Designing a nanobody against a BadM/Rrf2 family transcriptional regulator

A leucine with lysines close by is the signature of this site on a BadM/Rrf2 family transcriptional regulator from Desulfurellales. The leucine offers a nonpolar surface, while each lysine offers a hydrocarbon stem and a positively charged tip.

Target sequence: MKKSPFDKISSPMYDLPMKFPTKVRYSLRLLIEIKNSNKPITLREVSEKTHISENYLKQLAAKLEKEKVIKGKKGPNGGYTILNPDFTLKELIDIFTGGVKLAPCMDDDYRCELMDICKARDIWSQLNKDIDKLFLSVKLKDF

Starting nanobody: EVQLVESGGGLVQAGGSLRLSCVASGILSDDQLLAWYRQPPGNERDWVATIYEEDKVYADSVKGRFTVSRDNAKNTLYLQMNSLEPEDTATYYCWDGENQIWGQGTLVTVSS

This is the structural model for those sequences.
């Protein structure tokens, strides 16, 4: 019988899963490369700089283009450029997740019998709003 | 060398409309990314709208009130501004994202 590496119990310091999904993290790196380029940049060029596969970058770029954040220019001098420089980290997270939810009671379809009087819910709700406000303040133009 | 010249700014009452023009010295085409920015008095330059091919995107503060368009035959970029508010008071600049060239700006003042 073979033991999984995940059978180890992490210390409390290592139990906080505070990492965004790969789609969010790699899309941020893609947008940084497009924003910092003085000319349209190809996904091959981004792949060389980031070491993210070109095929994966195509999936991310397609989603961001559908959301009108970036636009692909055709031809030998083609590549991607920014359409919406006010695009935010909050919006990036929302596109690839359902948004940041610090507790189950932040979900629209969650029901708890104590919801109307729960002080823990009030704390989570206020923290969630503050985190959303922080992510709204990070705009693509500022990367 | 491309140069951009804005015009059409002026004083307008709140609720009014203006159309800004940006004439390019070179040939415009649909595959050029063009944009409008504005700089309110004492503030940083803010993005207003981008046009590229058929795509038009707007800052949230102007959606539904402003429309960007271009007429390539006249080498002109337009910004139609409706339902103007005092907060729209700014110097408006056109920008060629391909060549990273700015116009000189045209002042719009919206009085209450």
């Amino acid at each position: 019988m073979k033991k999984s590496p995940f059978d180890k119990i992490s210390s409390p310091m290592y139990d906080l899963p505070m990492k965004f999904p790969t789609k969010v993290r790699y899309s941020l790196r893609l947008l940084i490369e497009i924003k910092n380029s003085n000319k349209p940049i190809t996904l091959r060029e981004v792949s060389e700089k980031t070491h993210i596969s070109e095929n994966y970058l195509k999936q991310l770029a397609a989603k961001l283009e559908k959301e009108k954040v970036i636009k692909g220019k055709k031809g030998p001098n083609g590549g991607y450029t920014i359409l919406n420089p006010d695009f935010t980290l909050k919006e990036l997270i929302d596109i690839f997740t359902g948004g940041v939810k610090l507790a189950p009671c932040m979900d629209d379809d969650y029901r708890c019998e104590l919801m109307d009087i729960c002080k823990a819910r009030d704390i989570w709700s206020q923290l969630n709003k503050d985190i959303d406000k922080l992510f709204l303040s990070v705009k693509l133009k500022d990367f | 060398e491309v140069q951009l010249v804005e015009s059409g700014g002026g004083l307008v009452q709140a609720g009014g409309s203006l159309r800004l023009s940006c004439v390019a010295s070179g040939i415009l085409s649909d595959d050029q990314l063009l944009a409008w920015y504005r700089q309110p008095p004492g503030n940083e330059r803010d993005w207003v709208a981008t046009i590229y091919e058929e795509d038009k995107v707007y800052a949230d503060s102007v959606k539904g009130r402003f429309t960007v368009s271009r007429d390539n035959a006249k080498n002109t970029l337009y910004l139609q501004m409706n339902s103007l508010e005092p907060e729209d008071t700014a110097t408006y600049y056109c920008w060629d994202g391909e060549n990273q060239i700015w116009g000189q700006g045209t002042l719009v003042t919206v009085s209450s």

Numbering runs sequentially along each chain, without an antibody scheme. In the starting binder's CDR2, T50 rests against target L83 and hydrogen-bonds to its backbone, V57 meets target K68 and L83, Y52 lies against target K71 and K73, and D55 forms a salt bridge with target K71. Elsewhere, L33 in CDR1 touches target T81, framework W47 covers target N84, P85 and D86, and E98 in CDR3 pairs with target K73.

Structures and outcomes alike are computed: a structure predictor's rating of the interface settles each comparison, and nothing is measured. Each round makes substitutions in the running best, initially the starting nanobody.

1. L33Y+E98N is inferior to the start by the score. In CDR1, the larger Y33 keeps target T81, reaches P40, K71 and K73, and hydrogen-bonds to the K71 backbone. In CDR3, neutral N98 loses the salt bridge to target K73 and only grazes N38, P40 and K73, while binder D31 picks up a bridge to that lysine. Losing the original pairing may outweigh these gains, but the contacts do not clearly explain the decline.

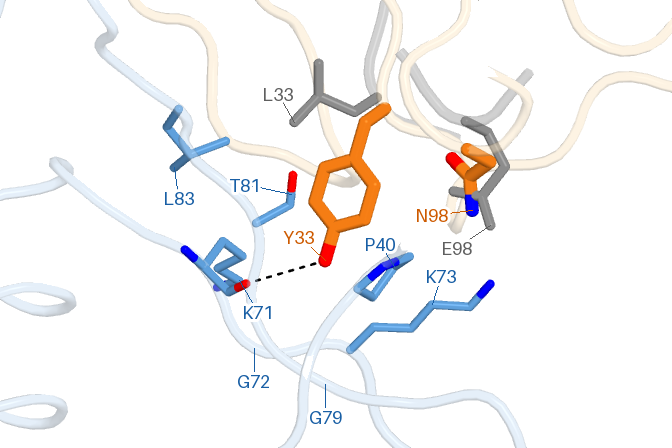
L33Y+E98N with target P40, K71, G72, K73, G79, T81 and L83; in close-ups, old side chains are gray, new ones orange and target residues blue. The close-ups each come from a single predicted structure, whose polar contacts are dashed; the discussion ignores those that don't recur across predictions.

2. T50V+Q100Y is far inferior by the score. The variant has no reliable placement on the target, so only the old contacts can guide us. Valine matches threonine in shape but lacks the hydroxyl that probably bonds binder T50 to the target L83 backbone. In CDR3, a bulky ring replaces Q100, which only brushes target N38. Either change could contribute.

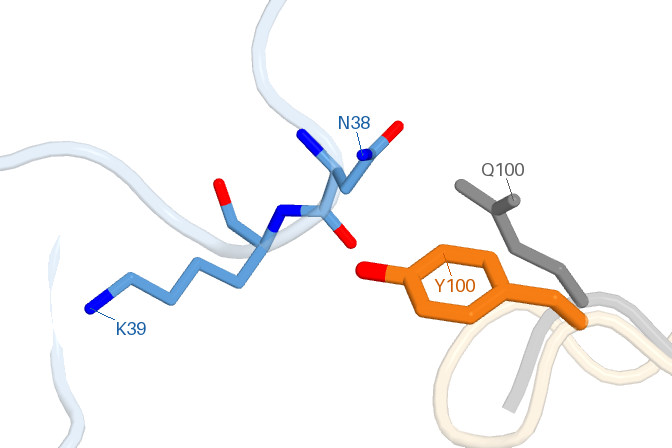
Q100Y with target N38 and K39, overlaid on the earlier design's pose.

3. With Y52W+V57M, the score marks the design as much inferior, and the prediction settles on no clear binding mode. Both CDR2 side chains grow: position 52 against target K71 and K73, and position 57 against target K68 and L83. Their aromatic and nonpolar characters survive, which suggests a problem of size or shape.

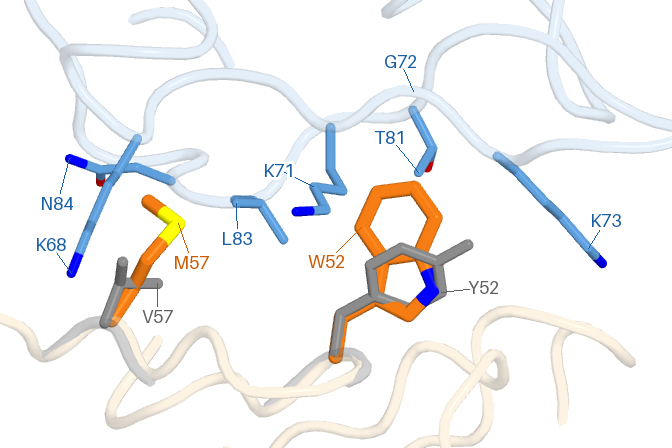
Y52W+V57M on the earlier design's pose, among target K68, K71, G72, K73, T81, L83 and N84.

4. T50E+E98L proves inferior by a wide margin, leaving the arrangement of the complex uncertain. Glutamate at binder position 50 would bring a charge against nonpolar target L83, while leucine at 98 cannot form the salt bridge to target K73. Each new residue seems poorly matched to its predecessor's partner.

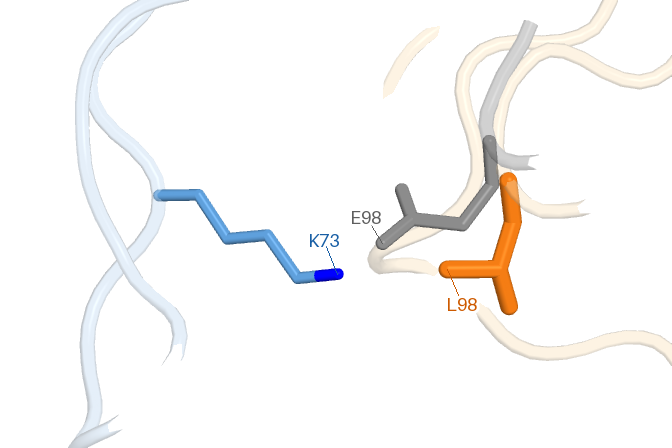
E98L beside target K73, superimposed on the earlier design's pose.

5. The score rates T50L+E98D far inferior, and no dependable complex emerges. Leucine might suit target L83 chemically, but it adds bulk and removes the hydroxyl of binder T50. Aspartate keeps the charge of binder E98 with a shorter reach toward target K73. Geometry may therefore matter as much as chemical class.

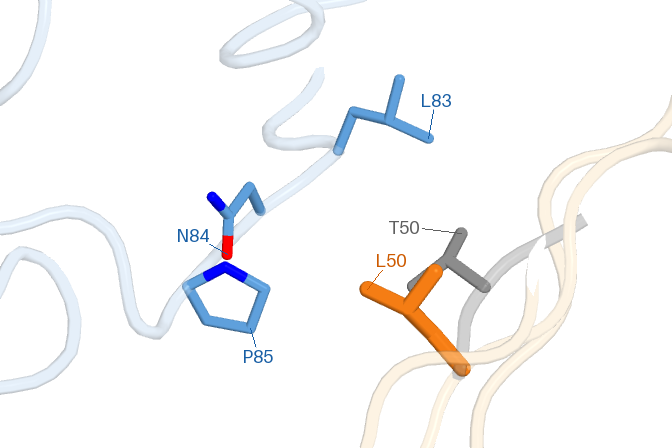
T50L with target L83, N84 and P85.

6. T50P+Y52F comes out greatly inferior by the score, with no trustworthy new contacts to inspect. Proline constrains the binder backbone and has neither a hydroxyl nor an amide hydrogen to offer target L83. Phenylalanine retains the ring that lies against target K71 and K73. Proline looks the more disruptive change, though this round cannot separate them.

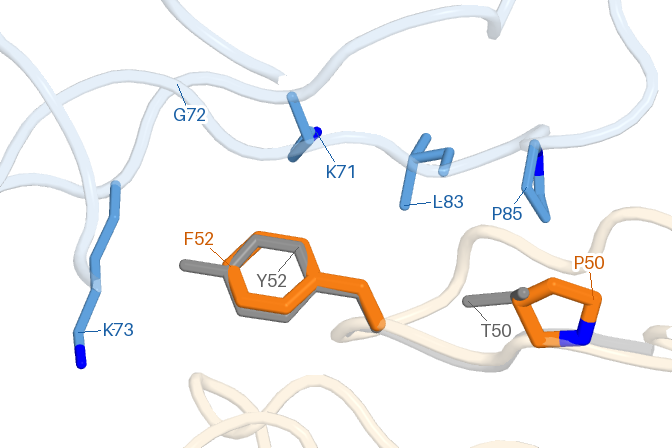
T50P+Y52F placed on the earlier design's pose, with target K71, G72, K73, L83 and P85.

7. T50S+D55G yields a far inferior design, whose position on the target is unresolved. Serine keeps a hydroxyl but drops the threonine methyl that may help binder position 50 fit against target L83. Glycine removes the acid paired with target K71 and could loosen CDR2. A hydroxyl at 50 is not enough in this combination.

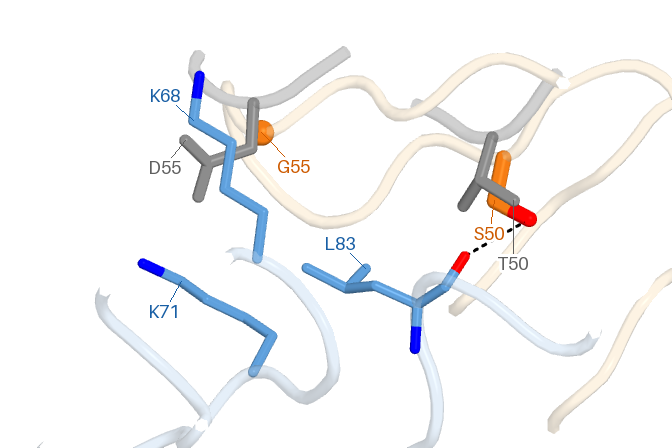
T50S+D55G near target K68, K71 and L83.

8. By the score, D55F+E98L is greatly inferior. The binder gives up the acids that pair with target K71 and K73, and it can no longer be placed with confidence. Nonpolar groups can lie along lysine stems but cannot balance their charges, a plausible reason for the decline.

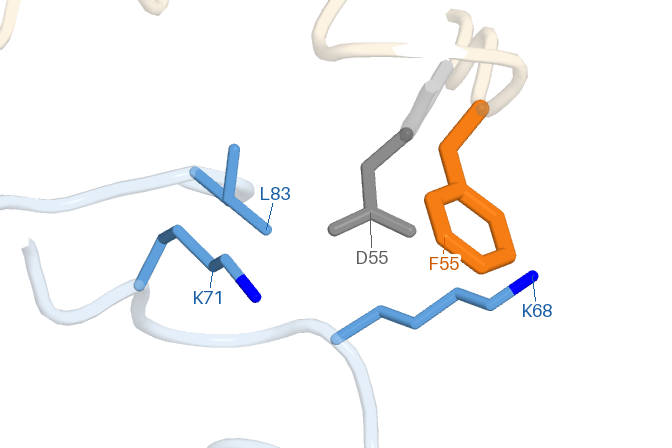
D55F near target K68, K71 and L83.

9. Y52I+D55Y is also far inferior, without a credible modelled complex. Both original CDR2 residues engage target K71, one through a ring and the other through a charge. The variant has a ring at 55 instead of 52 and loses the acid, so an aromatic group elsewhere in the loop apparently cannot replace that arrangement.

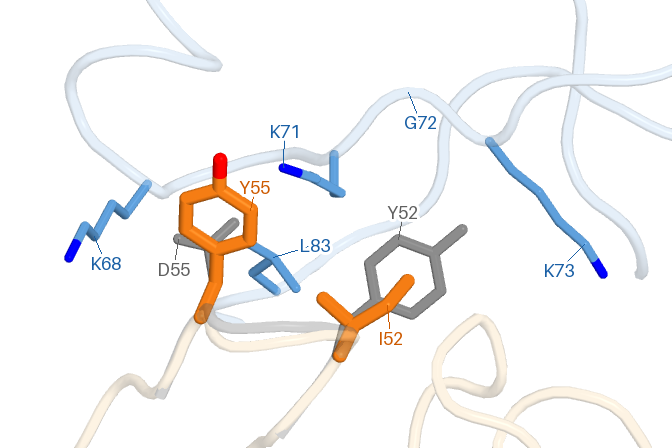
Y52I+D55Y overlaid on the earlier design's pose, with target K68, K71, G72, K73 and L83.

10. For D55S+V57T, the result is much inferior by the score, and the binding geometry is unclear. Serine cannot keep the salt bridge to target K71. Threonine preserves the branching of binder V57 but puts a hydroxyl where a methyl would meet target K68 and L83. Lost charge pairing and poorer nonpolar contact may both count.

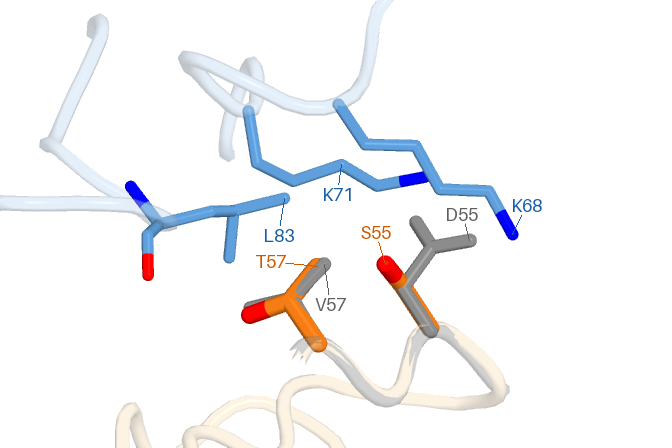
D55S+V57T on the earlier design's pose, beside target K68, K71 and L83.

11. L28I+Y52L is inferior by the score. Position 28 in CDR1 has no lasting target contact before or after. Binder L52 touches target K71 and L83 but loses K73, and binder E53 now leans on K71. A flat ring may span the two lysines better than a branched chain does, although an indirect effect of L28I remains possible.

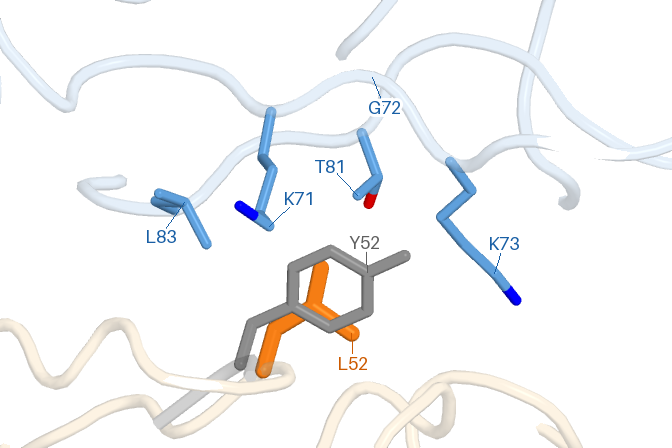
Y52L among target K71, G72, K73, T81 and L83.

12. L33S+V57I scores as far inferior, and the model finds no convincing placement. Small, polar serine withdraws the nonpolar surface that CDR1 presents to target T81. Isoleucine adds a carbon where binder V57 already meets target K68 and L83. A gap at one position or crowding at the other could be responsible.

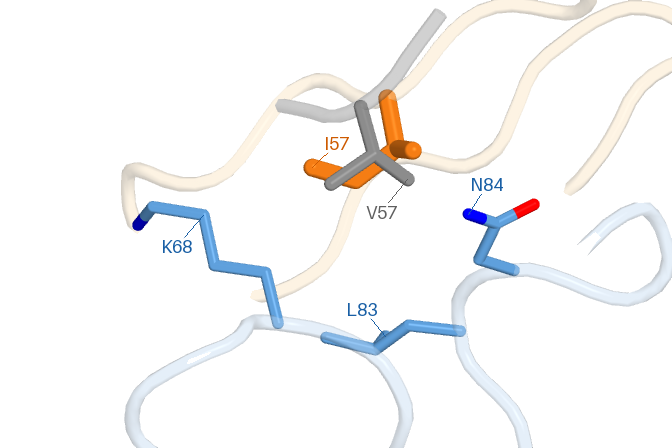
V57I with target K68, L83 and N84.

13. T50S+V57P is inferior to the running best by a large margin. Both substitutions alter CDR2 residues that lie against target L83, and the new contacts cannot be assigned reliably. Serine trims the side chain at 50 while proline restricts the backbone at 57, so together they may spoil the surface that receives the leucine.

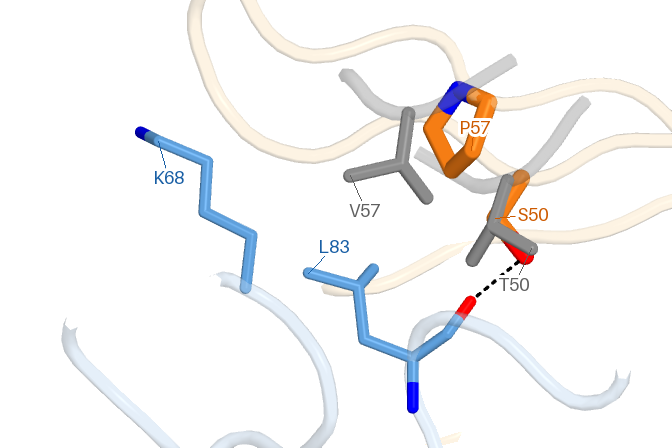
T50S+V57P beside target K68 and L83.

14. Y52D+V57L gives a far inferior result by the score, with an ill-defined complex. An acid at binder position 52 might attract target K71 and K73, but it sacrifices the broad ring that lies against them. Leucine at 57 changes size and branching beside target K68 and L83. Added negative charge apparently cannot make up for these changes in shape.

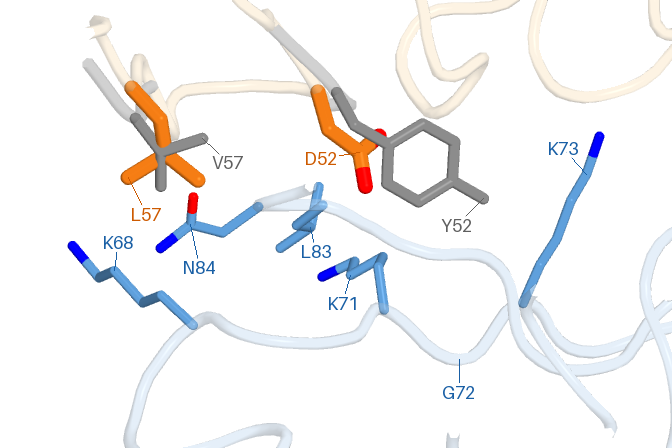
Y52D+V57L superimposed on the earlier design's pose, with target K68, K71, G72, K73, L83 and N84.

15. Q32I+E53Q is superior by the score and replaces the start as the running best. Position 32 in CDR1 makes no persistent target contact in either form, and position 53 in CDR2 still only skims target K71. The gains appear nearby: binder Y52 now meets target T81, and binder D55 meets target L83. The loops may settle differently, but the substituted residues' own contacts do not explain the improvement.

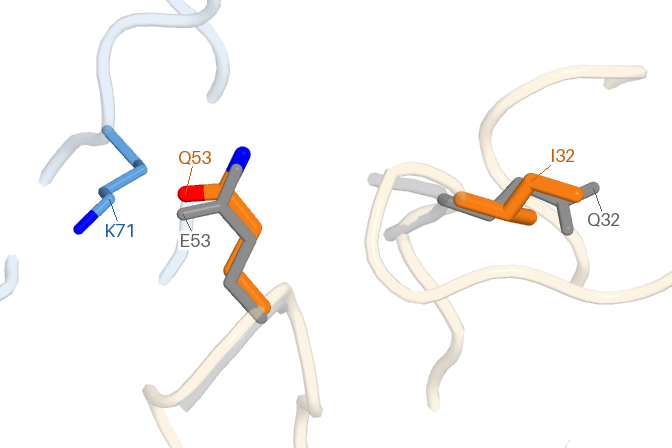
Q32I+E53Q with target K71.

16. Adding Y52F+N99R produces a superior design by the score, and both substitutions are carried forward. Binder F52 touches target K71, K73, T81 and L83, just as tyrosine does in the preceding design, so the hydroxyl appears dispensable. This points toward proline as the trouble in round 6, although the background differs. Position 99 in CDR3 has no stable target contact as either residue, and the contacts leave the source of the gain open.

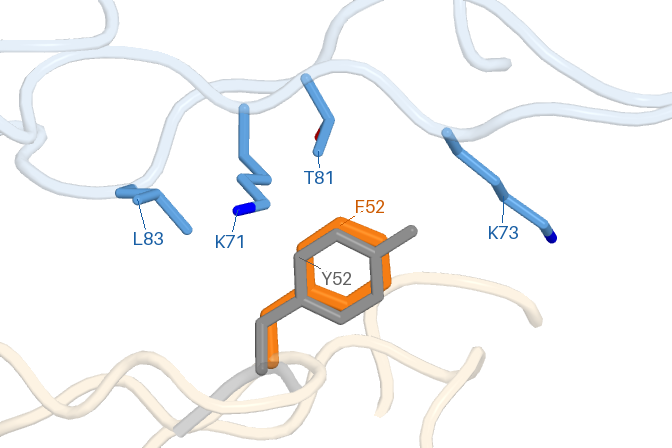
Y52F among target K71, K73, T81 and L83.

17. The score judges K56E+G97K superior, making this variant the running best. Where glycine has no consistent partner, K97 in CDR3 hydrogen-bonds to the backbone of target S37. Position 56 in CDR2 still lacks a steady contact, though reversing its charge could ease repulsion from the target's lysines. Either effect may help, and neither is tested alone.

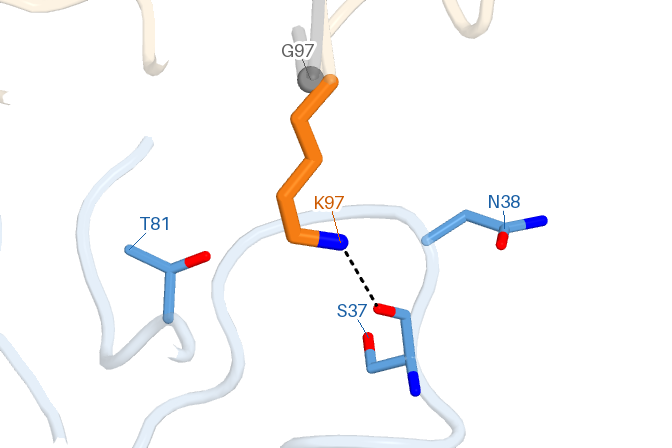
G97K with target S37, N38 and T81.

The overall best design carries Q32I+Y52F+E53Q+K56E+G97K+N99R. It is far superior to the start by the score, and its interface is predicted with confidence.

Final sequence: EVQLVESGGGLVQAGGSLRLSCVASGILSDDILLAWYRQPPGNERDWVATIFQEDEVYADSVKGRFTVSRDNAKNTLYLQMNSLEPEDTATYYCWDKERQIWGQGTLVTVSS

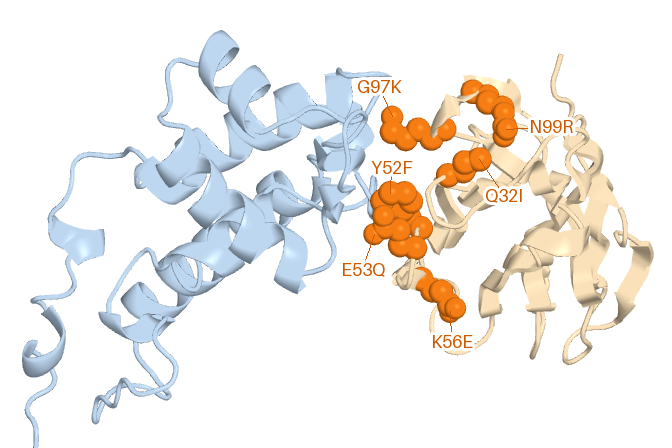
The whole final complex, with the target pale blue, the binder pale orange and side chains that differ from the start as orange spheres.

For this target, the predictions favor a binder whose CDR2 fits closely around target L83: threonine at 50 for the backbone hydrogen bond, compact nonpolar valine at 57, and a phenylalanine or tyrosine ring at 52 that also spans target K71, K73 and T81. They favor acids beside this core, with binder D55 pairing with target K68 and K71, and binder E54 with K71.

Around the edge, the preferred design keeps nonpolar L33 on target T81, D31 against target K73, and the broad ring of W47, never varied here, over target N84, P85 and D86. Its CDR3 supplies long polar side chains, K97 to the target S37 backbone and Q100 to target N38.

The predictions disfavor variants that replace binder L33, T50 or V57, remove the acid at 55, or put a larger or nonaromatic residue at 52. Every variant replacing binder E98 is also inferior, although that residue is not among the final contacts. Because the substitutions come in pairs, these preferences are inferences about single positions. Taken together, they favor preserving the core's shape and charge pairing while varying the residues at its margins.